A minibinder against a cupin domain protein from Enterobacterales

The target was a cupin type-2 domain-containing protein from Enterobacterales, and the sequence used may represent one domain of it. Its binding site consisted of an exposed strand and the neighbouring loops.

Target sequence: MSQMTALRKVKNLKQEFDLIKEVWSPKVITQTNEYKIIILLADGDFIWHTHKDEDKVFMVIEGELRIDFKDDHVIIKQGEFFVVPKGEESKPSSKELTKLLLIEPIVTNSGQ

Starting sequence of the 63-residue binder: EIKEFEIVFRVNGKVDIIADGITYIFPAKKLKDPGSVDAYHFKRIVRTLLKNGYQRVVLKEEQ

Backbone model:
Amino acid sequence: MSQMTALRKVKNLKQEFDLIKEVWSPKVITQTNEYKIIILLADGDFIWHTHKDEDKVFMVIEGELRIDFKDDHVIIKQGEFFVVPKGEESKPSSKELTKLLLIEPIVTNSGQ
Amino acid sequence: EIKEFEIVFRVNGKVDIIADGITYIFPAKKLKDPGSVDAYHFKRIVRTLLKNGYQRVVLKEEQ
Repeated sequence: MSQMTALRKVKNLKQEFDLIKEVWSPKVITQTNEYKIIILLADGDFIWHTHKDEDKVFMVIEGELRIDFKDDHVIIKQGEFFVVPKGEESKPSSKELTKLLLIEPIVTNSGQ
Repeated sequence: EIKEFEIVFRVNGKVDIIADGITYIFPAKKLKDPGSVDAYHFKRIVRTLLKNGYQRVVLKEEQ
């Protein structure tokens, strides 16, 4: 007896970011059959890591993100995005608190 | 079913945490420094995996 009618809800990123208590702590804000939308706060260094099977989209909502690779790096500014290819080792970092939105396939735990 | 993650001690001096297709890569020397960023994240990731339903860790040495 599920009587709840699904309501169409618009997500507000500012409100969702305000609920995050800890940096480098991913929060899934929407999930579909195919992918999930994740937000997180970046500040300081994360660690080197790789995703075996999935590309990862990094979008900077506010602030600036650096992503290091073995031989190179990219700087992603507010309003920009970058796709880290699967299998590639990367280390994200930021000098100031930075708000990130990530897009990942459903079976992937949140990375950076 | 029991969910597991792996900790792998590599021959190249790295220690990897492997879960859900993600490999987190740590220099072993940095993990011995309790004040390092690596040691902090290592502990946090393990705790997070355990909180998220992982019940077992498999320890492996690479050869």

All structures and effects on binding were computed rather than measured, and may be mistaken.

In the starting model, the binder's third strand and the loop before it ran alongside the target, with backbone hydrogen bonds from binder Gly21, Thr23 and Ile25 to target Lys52, Thr50 and Trp48, respectively. The binder's second helix set His41 against a hydrophobic patch of target Trp24, Phe46 and Ile47, and Arg44 against the target loop spanning Glu22 to Trp24. Each variant was made from, and compared with, the best design up to that point, here called the working design.

1. Changing binder valine 37 to tryptophan and arginine 44 to phenylalanine, both in the second helix, reduced predicted binding. Trp37 kept the valine's contact with target Asp45 and also reached Val23 and Gly44. Phe44, however, only grazed target Glu22 and Ser25, and lacked the arginine's hydrogen bond to the backbone of Trp24. That loss may have outweighed the added packing.

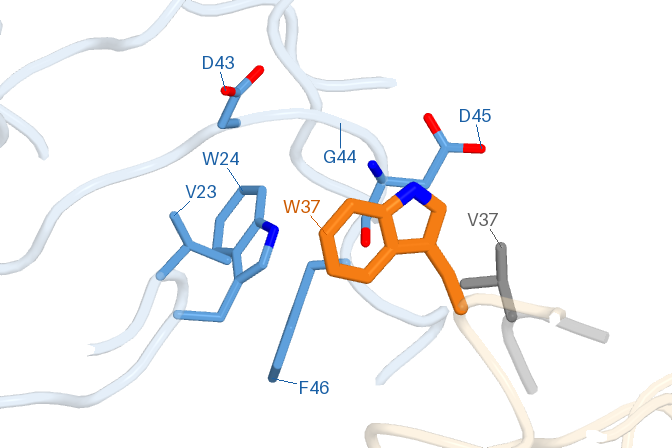
Binder valine 37 to tryptophan is shown near target Val23, Gly44 and Asp45, with the old side chain gray, the new one orange and target residues blue. The close-ups each come from a single predicted structure, whose polar contacts are dashed; the text counts only contacts that most of the models share.

2. The substitutions threonine 23 to tyrosine and tyrosine 54 to leucine were predicted to be deleterious. In the binder's third strand, Tyr23 preserved the backbone bond to target Thr50 and added packing against Thr50 and Lys52, while loop position 54 stayed off the interface. The contacts did not explain the decline.

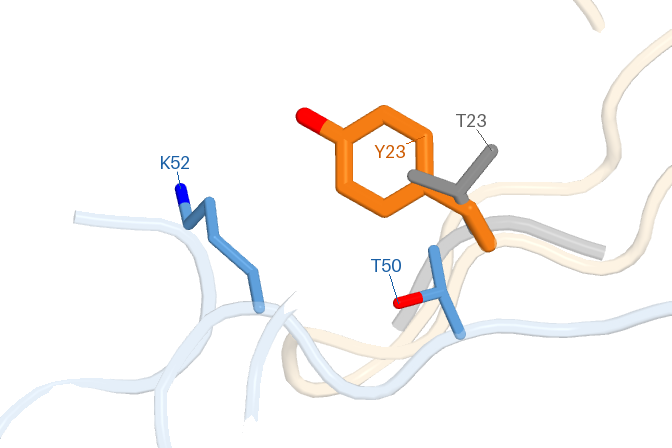
Binder threonine 23 to tyrosine is shown with target Thr50 and Lys52.

3. Predicted binding was greatly reduced by changing aspartate 20 to proline and isoleucine 22 to arginine. Binder Ile22 had rested against target His51, whereas Asp20 had only brushed target Asn109. The variant could not be placed reliably on the target. Proline may have distorted the loop leading into the pairing strand, or the long, charged arginine may have fitted poorly beside His51.

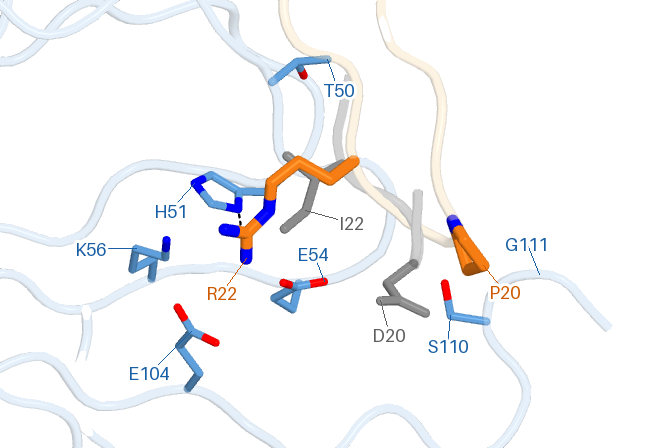
Binder isoleucine 22 to arginine and aspartate 20 to proline are shown with target Thr50, His51 and Glu54.

4. Changing histidine 41 to phenylalanine and leucine 49 to phenylalanine, both in the second helix, improved predicted binding. Binder Phe41 gave up the histidine's hydrogen bond to the backbone of target Asp45 but still lay against Trp24, Phe46 and Ile47, and binder Arg44 gained a hydrogen bond to the backbone of target Val23. Position 49 made no lasting contact, so a better match between a nonpolar ring and the hydrophobic patch was the likelier cause, although it was not isolated. Both substitutions entered the working design.

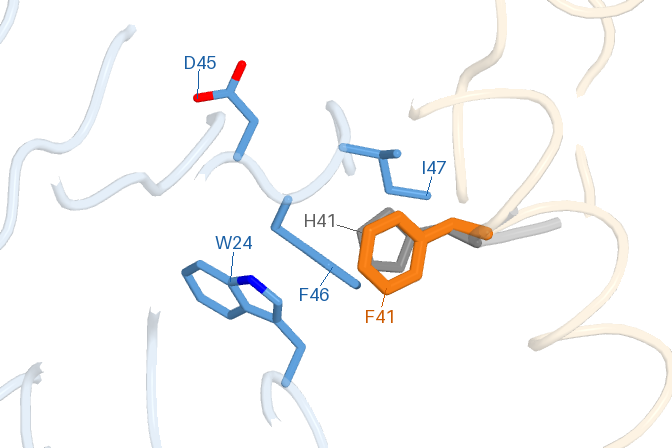
Binder histidine 41 to phenylalanine is shown with target Trp24, Asp45, Phe46 and Ile47.

5. The pair lysine 14 to tryptophan and isoleucine 22 to threonine was predicted to be beneficial. Binder Thr22 retained the packing against target His51 and added a hydrogen bond to it. Threonine is branched like isoleucine but carries a hydroxyl, which plausibly suited this polar neighbour. Position 14, in the second strand, did not engage the target, though an indirect contribution remained possible. Both substitutions were kept.

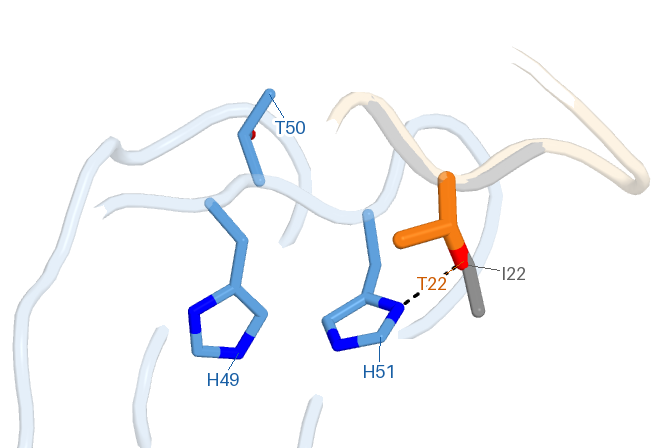
Binder isoleucine 22 to threonine is shown with target His49, Thr50 and His51.

6. A variant combining tyrosine 24 to phenylalanine, alanine 39 to serine, arginine 44 to phenylalanine and valine 58 to tyrosine had greatly reduced predicted binding. In the working design, binder Arg44 formed a salt bridge with target Glu22 and hydrogen bonds to the backbone of Val23 and Trp24. Phe44 could supply neither and merely skimmed Glu22. This seemed the main cost, since binder Phe24 still met target Ile47 and positions 39 and 58 lay outside the interface.

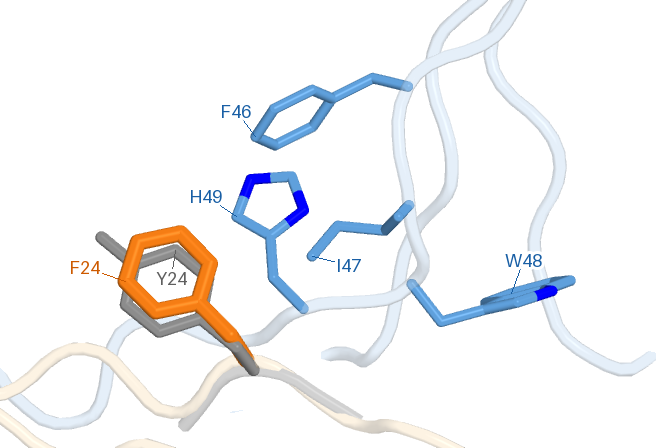
Binder tyrosine 24 to phenylalanine is shown with target Phe46, Ile47, Trp48 and His49.

7. Changing lysine 3 to tyrosine and phenylalanine 41 to glutamate was predicted to be strongly deleterious. Binder Glu41 still touched target Phe46 and Ile47 but lost Trp24. Along the same helix, Val37 parted from target Asp45, and Arg44 lost its packing with target Glu22 and its bond to Val23. A carboxylate on the hydrophobic patch probably unsettled the helix's fit. Loop position 3 lost only a marginal contact with target Asn109.

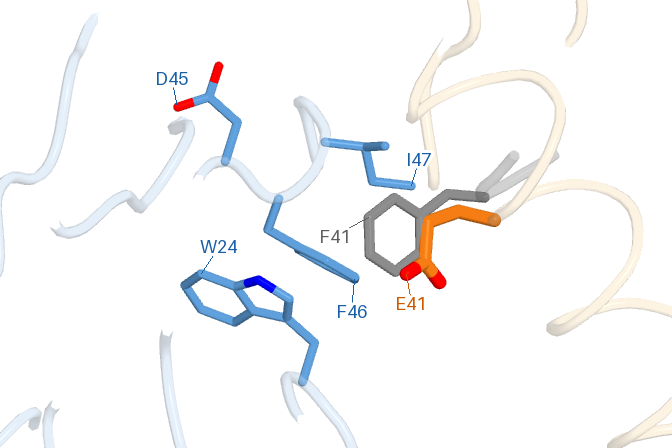
Binder phenylalanine 41 to glutamate is shown with target Trp24, Asp45, Phe46 and Ile47.

8. With glutamate 1 to phenylalanine and phenylalanine 26 to arginine, predicted binding was greatly reduced. No dependable model of the complex emerged. Binder Glu1 had made no regular contact, but Phe26, in the third strand, had leaned on target Ile47. Placing a charge beside that aliphatic side chain was the more plausible cause.

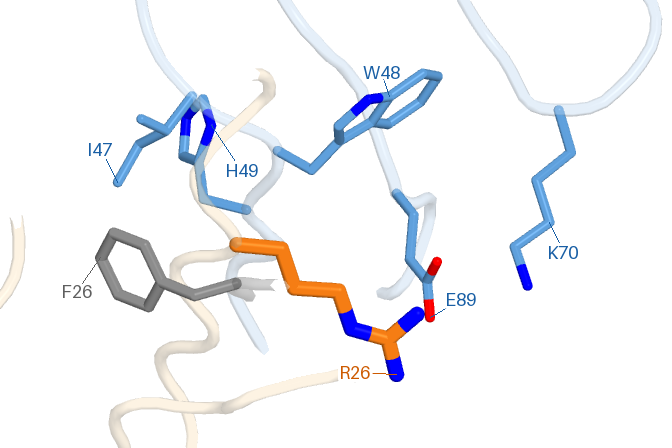
Binder phenylalanine 26 to arginine is shown, overlaid on the earlier design's pose, with target Ile47, Trp48 and Glu89.

9. Together, lysine 3 to histidine, threonine 23 to glutamine, isoleucine 25 to glutamate and arginine 44 to asparagine were predicted to be strongly deleterious. The binder's position became uncertain, leaving only the old contacts as a guide. Binder Ile25 had nestled against target Trp48, His49 and Glu89, where a glutamate might be repelled by Glu89. Asparagine at binder position 44 was uncharged and probably too short to reach the target loop.

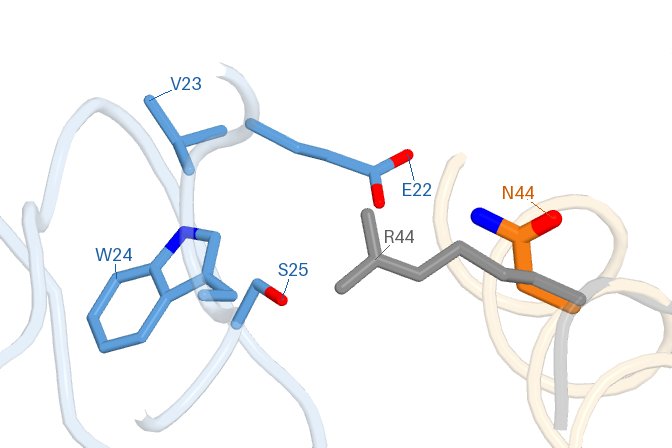
Binder arginine 44 to asparagine is shown, overlaid on the earlier design's pose, with target Glu22, Val23, Trp24 and Ser25.

10. Predicted binding was reduced by the combination of aspartate 38 to serine, arginine 44 to lysine, glutamine 55 to glutamate and glutamate 62 to lysine. Binder Lys44 kept the salt bridge to target Glu22 but lost the hydrogen bonds to the backbone of Val23 and Trp24. The other substituted positions had little or no target contact. Positive charge alone therefore appeared insufficient to replace arginine's broad, hydrogen-bonding guanidinium group.

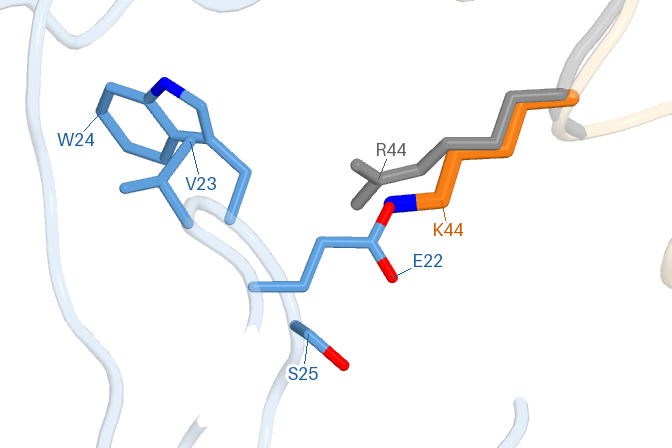
Binder arginine 44 to lysine is shown with target Glu22, Val23, Trp24 and Ser25.

11. Changing glutamate 1 to glutamine, aspartate 20 to asparagine, threonine 23 to alanine and arginine 44 to leucine greatly reduced predicted binding. Binder Ala23 maintained the backbone bond to target Thr50, and loop positions 1 and 20 had no stable contacts. Leu44 no longer engaged the target, which again pointed to the loss of the arginine's polar interactions.

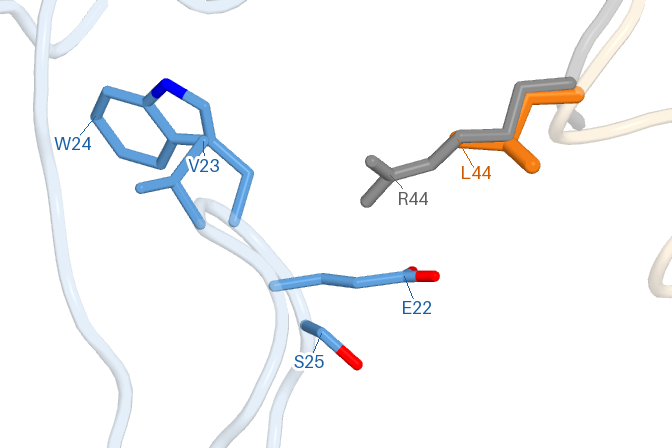
Binder arginine 44 to leucine is shown with target Glu22, Val23, Trp24 and Ser25.

12. In the second helix, aspartate 38 to glutamate with lysine 43 to tyrosine was predicted to be strongly deleterious. Binder position 38 only brushed target Ile47 before and after, and position 43 stayed clear of the target. Binder Tyr24 even gained packing with target Phe46 and His49, so the contacts left this result unexplained.

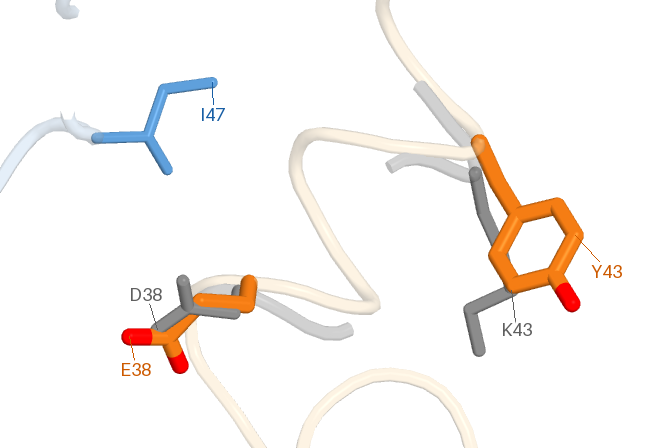
Binder aspartate 38 to glutamate and lysine 43 to tyrosine are shown with target Ile47.

13. The substitutions glutamate 1 to methionine and isoleucine 25 to valine greatly reduced predicted binding. Binder Val25 kept the backbone bond and packing with target Trp48 but no longer reached His49 or Glu89. New contacts from binder Tyr24 to target Phe46 and His49 evidently did not compensate. As position 1 remained off the interface, isoleucine's extra carbon seemed to matter.

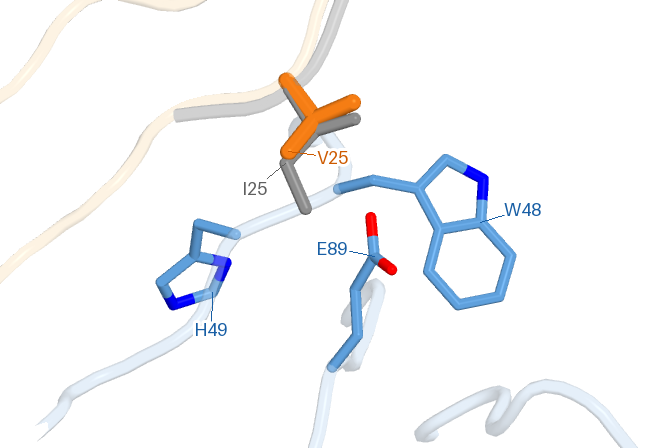
Binder isoleucine 25 to valine is shown with target Trp48, His49 and Glu89.

14. Pairing glycine 21 to threonine with arginine 44 to isoleucine was predicted to be strongly deleterious. In the loop before the third strand, binder Thr21 kept the backbone bond to target Lys52, packed against Lys52 and Asp53, and hydrogen-bonded to Glu54. Binder Ile44, meanwhile, retained none of the arginine's contacts. That loss could have masked any benefit from the threonine.

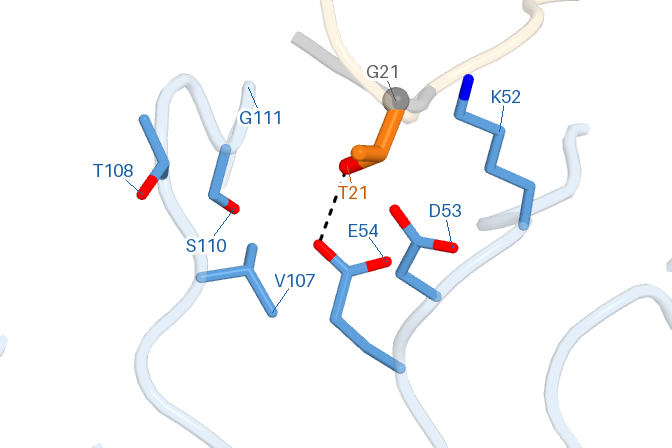
Binder glycine 21 to threonine is shown with target Lys52, Asp53 and Glu54.

15. Predicted binding was greatly reduced on changing tyrosine 24 to arginine and phenylalanine 41 to tryptophan. The modelling gave no trustworthy arrangement of the two proteins. Both original binder rings had contacted target Ile47, so added charge from the strand, added bulk from the helix, or both may have disrupted packing around the hydrophobic patch.

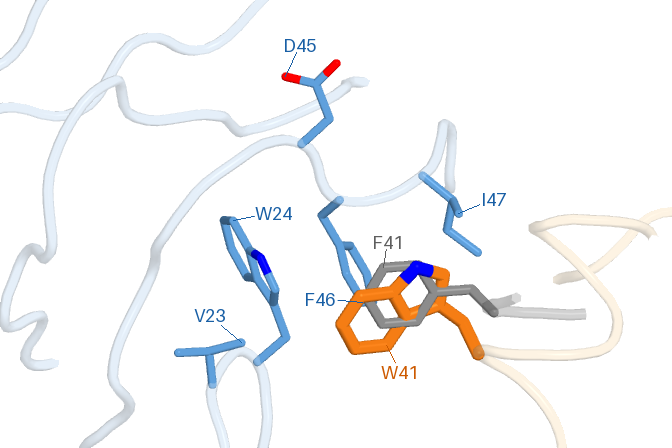
Binder phenylalanine 41 to tryptophan is shown with target Trp24, Phe46 and Ile47.

16. A variant with tyrosine 24 to asparagine and aspartate 38 to proline had greatly reduced predicted binding. Its placement on the target was likewise unresolved. The small, polar asparagine removed a ring that had covered target Ile47, while proline, at a position only lightly touching that residue, may have disturbed the binder's second helix.

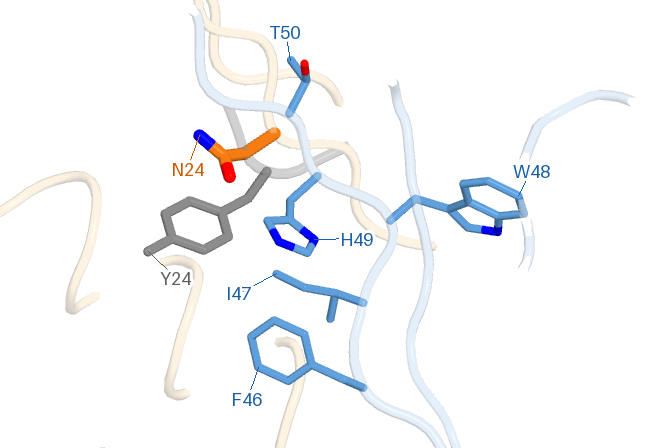
Binder tyrosine 24 to asparagine is shown with target Phe46, Ile47 and His49.

17. Changing threonine 23 to tyrosine and phenylalanine 41 to isoleucine was predicted to be strongly deleterious. No reliable complex was obtained. Binder Tyr23 had still allowed strand pairing in variant 2, which suggested that isoleucine added to the damage, perhaps because it could not span target Trp24, Phe46 and Ile47 as the flat ring had.

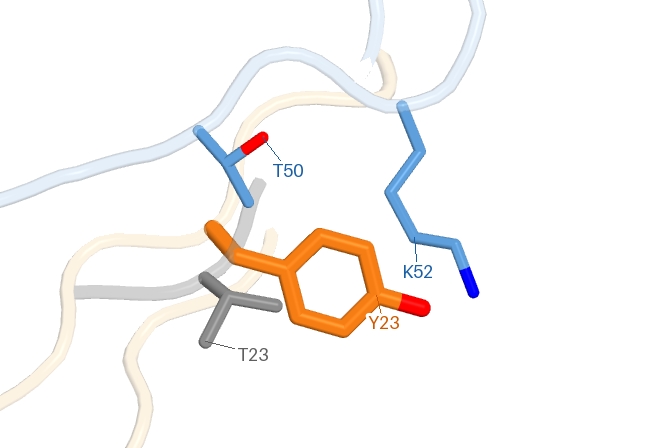
Binder threonine 23 to tyrosine is shown with target Thr50 and Lys52.

18. Together, lysine 30 to glutamate, valine 46 to threonine, valine 58 to tyrosine and leucine 59 to lysine improved predicted binding. Position 30 lay in the binder's first helix, 46 in its second, and 58 and 59 in its fourth strand. None made a lasting target contact before or after, so the interface offered no explanation, although an effect on the binder's own fold or surface was conceivable. All four joined the working design.

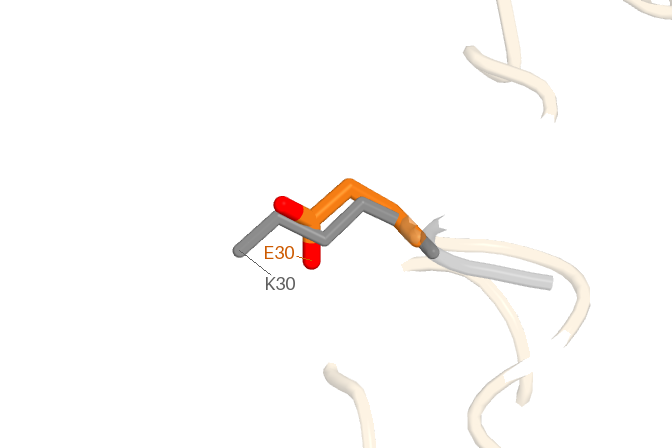
Binder lysine 30 to glutamate is shown, with no target residue near enough to be drawn.

19. The pair phenylalanine 41 to tryptophan and arginine 44 to methionine was predicted to be strongly deleterious. Binder Trp41 met the same target residues as the phenylalanine, Trp24, Phe46 and Ile47, so the larger ring could be accommodated in this model. Met44 lost the salt bridge and the hydrogen bonds to the target loop, the likelier source of the decline.

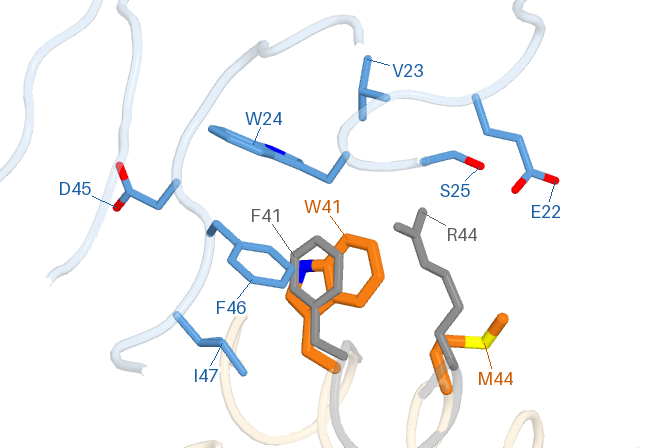
Binder phenylalanine 41 to tryptophan and arginine 44 to methionine are shown with target Glu22, Trp24, Phe46 and Ile47.

The best design was variant 18, which also carried the substitutions of variants 4 and 5. Its predicted binding was greatly improved over the start, and its interface was modelled with confidence.

Final sequence: EIKEFEIVFRVNGWVDIIADGTTYIFPAKELKDPGSVDAYFFKRITRTFLKNGYQRVYKKEEQ

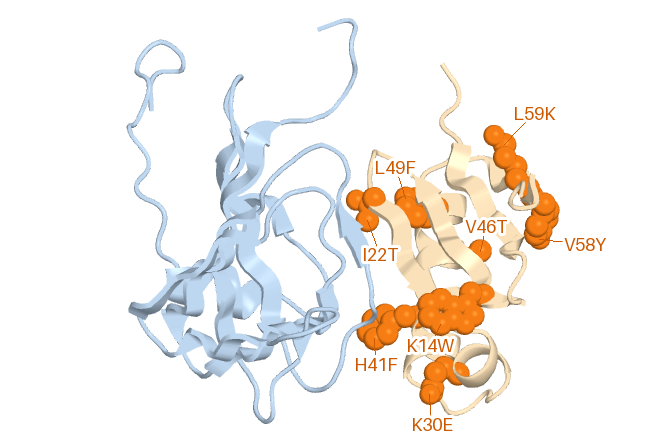
The whole final complex is shown with the target pale blue, the binder pale orange and the side chains that differ from the start as orange spheres.

Because every variant contained several substitutions, the preferences at single positions remained inferences. The predictions favored a binder whose backbone at positions 21, 23 and 25 paired with target Lys52, Thr50 and Trp48. Along that stretch they favored a small hydrogen-bonding threonine at 22 for target His51, aromatic rings at 24 and 26 for target Ile47, and an isoleucine at 25 long enough to reach target His49 and Glu89. On the helix, with Val37 resting against target Asp45, they favored phenylalanine at 41 for the patch of target Trp24, Phe46 and Ile47, and arginine at 44 to engage both target Glu22 and the adjoining backbone.

The predictions disfavored every variant that replaced binder Arg44, even with lysine. They also argued against charged side chains at binder positions 24, 25, 26 and 41, a shorter one at 25, tyrosine at 23, and proline at 20 or 38. Extra contacts at the rim of the site did not make up for losing a central one.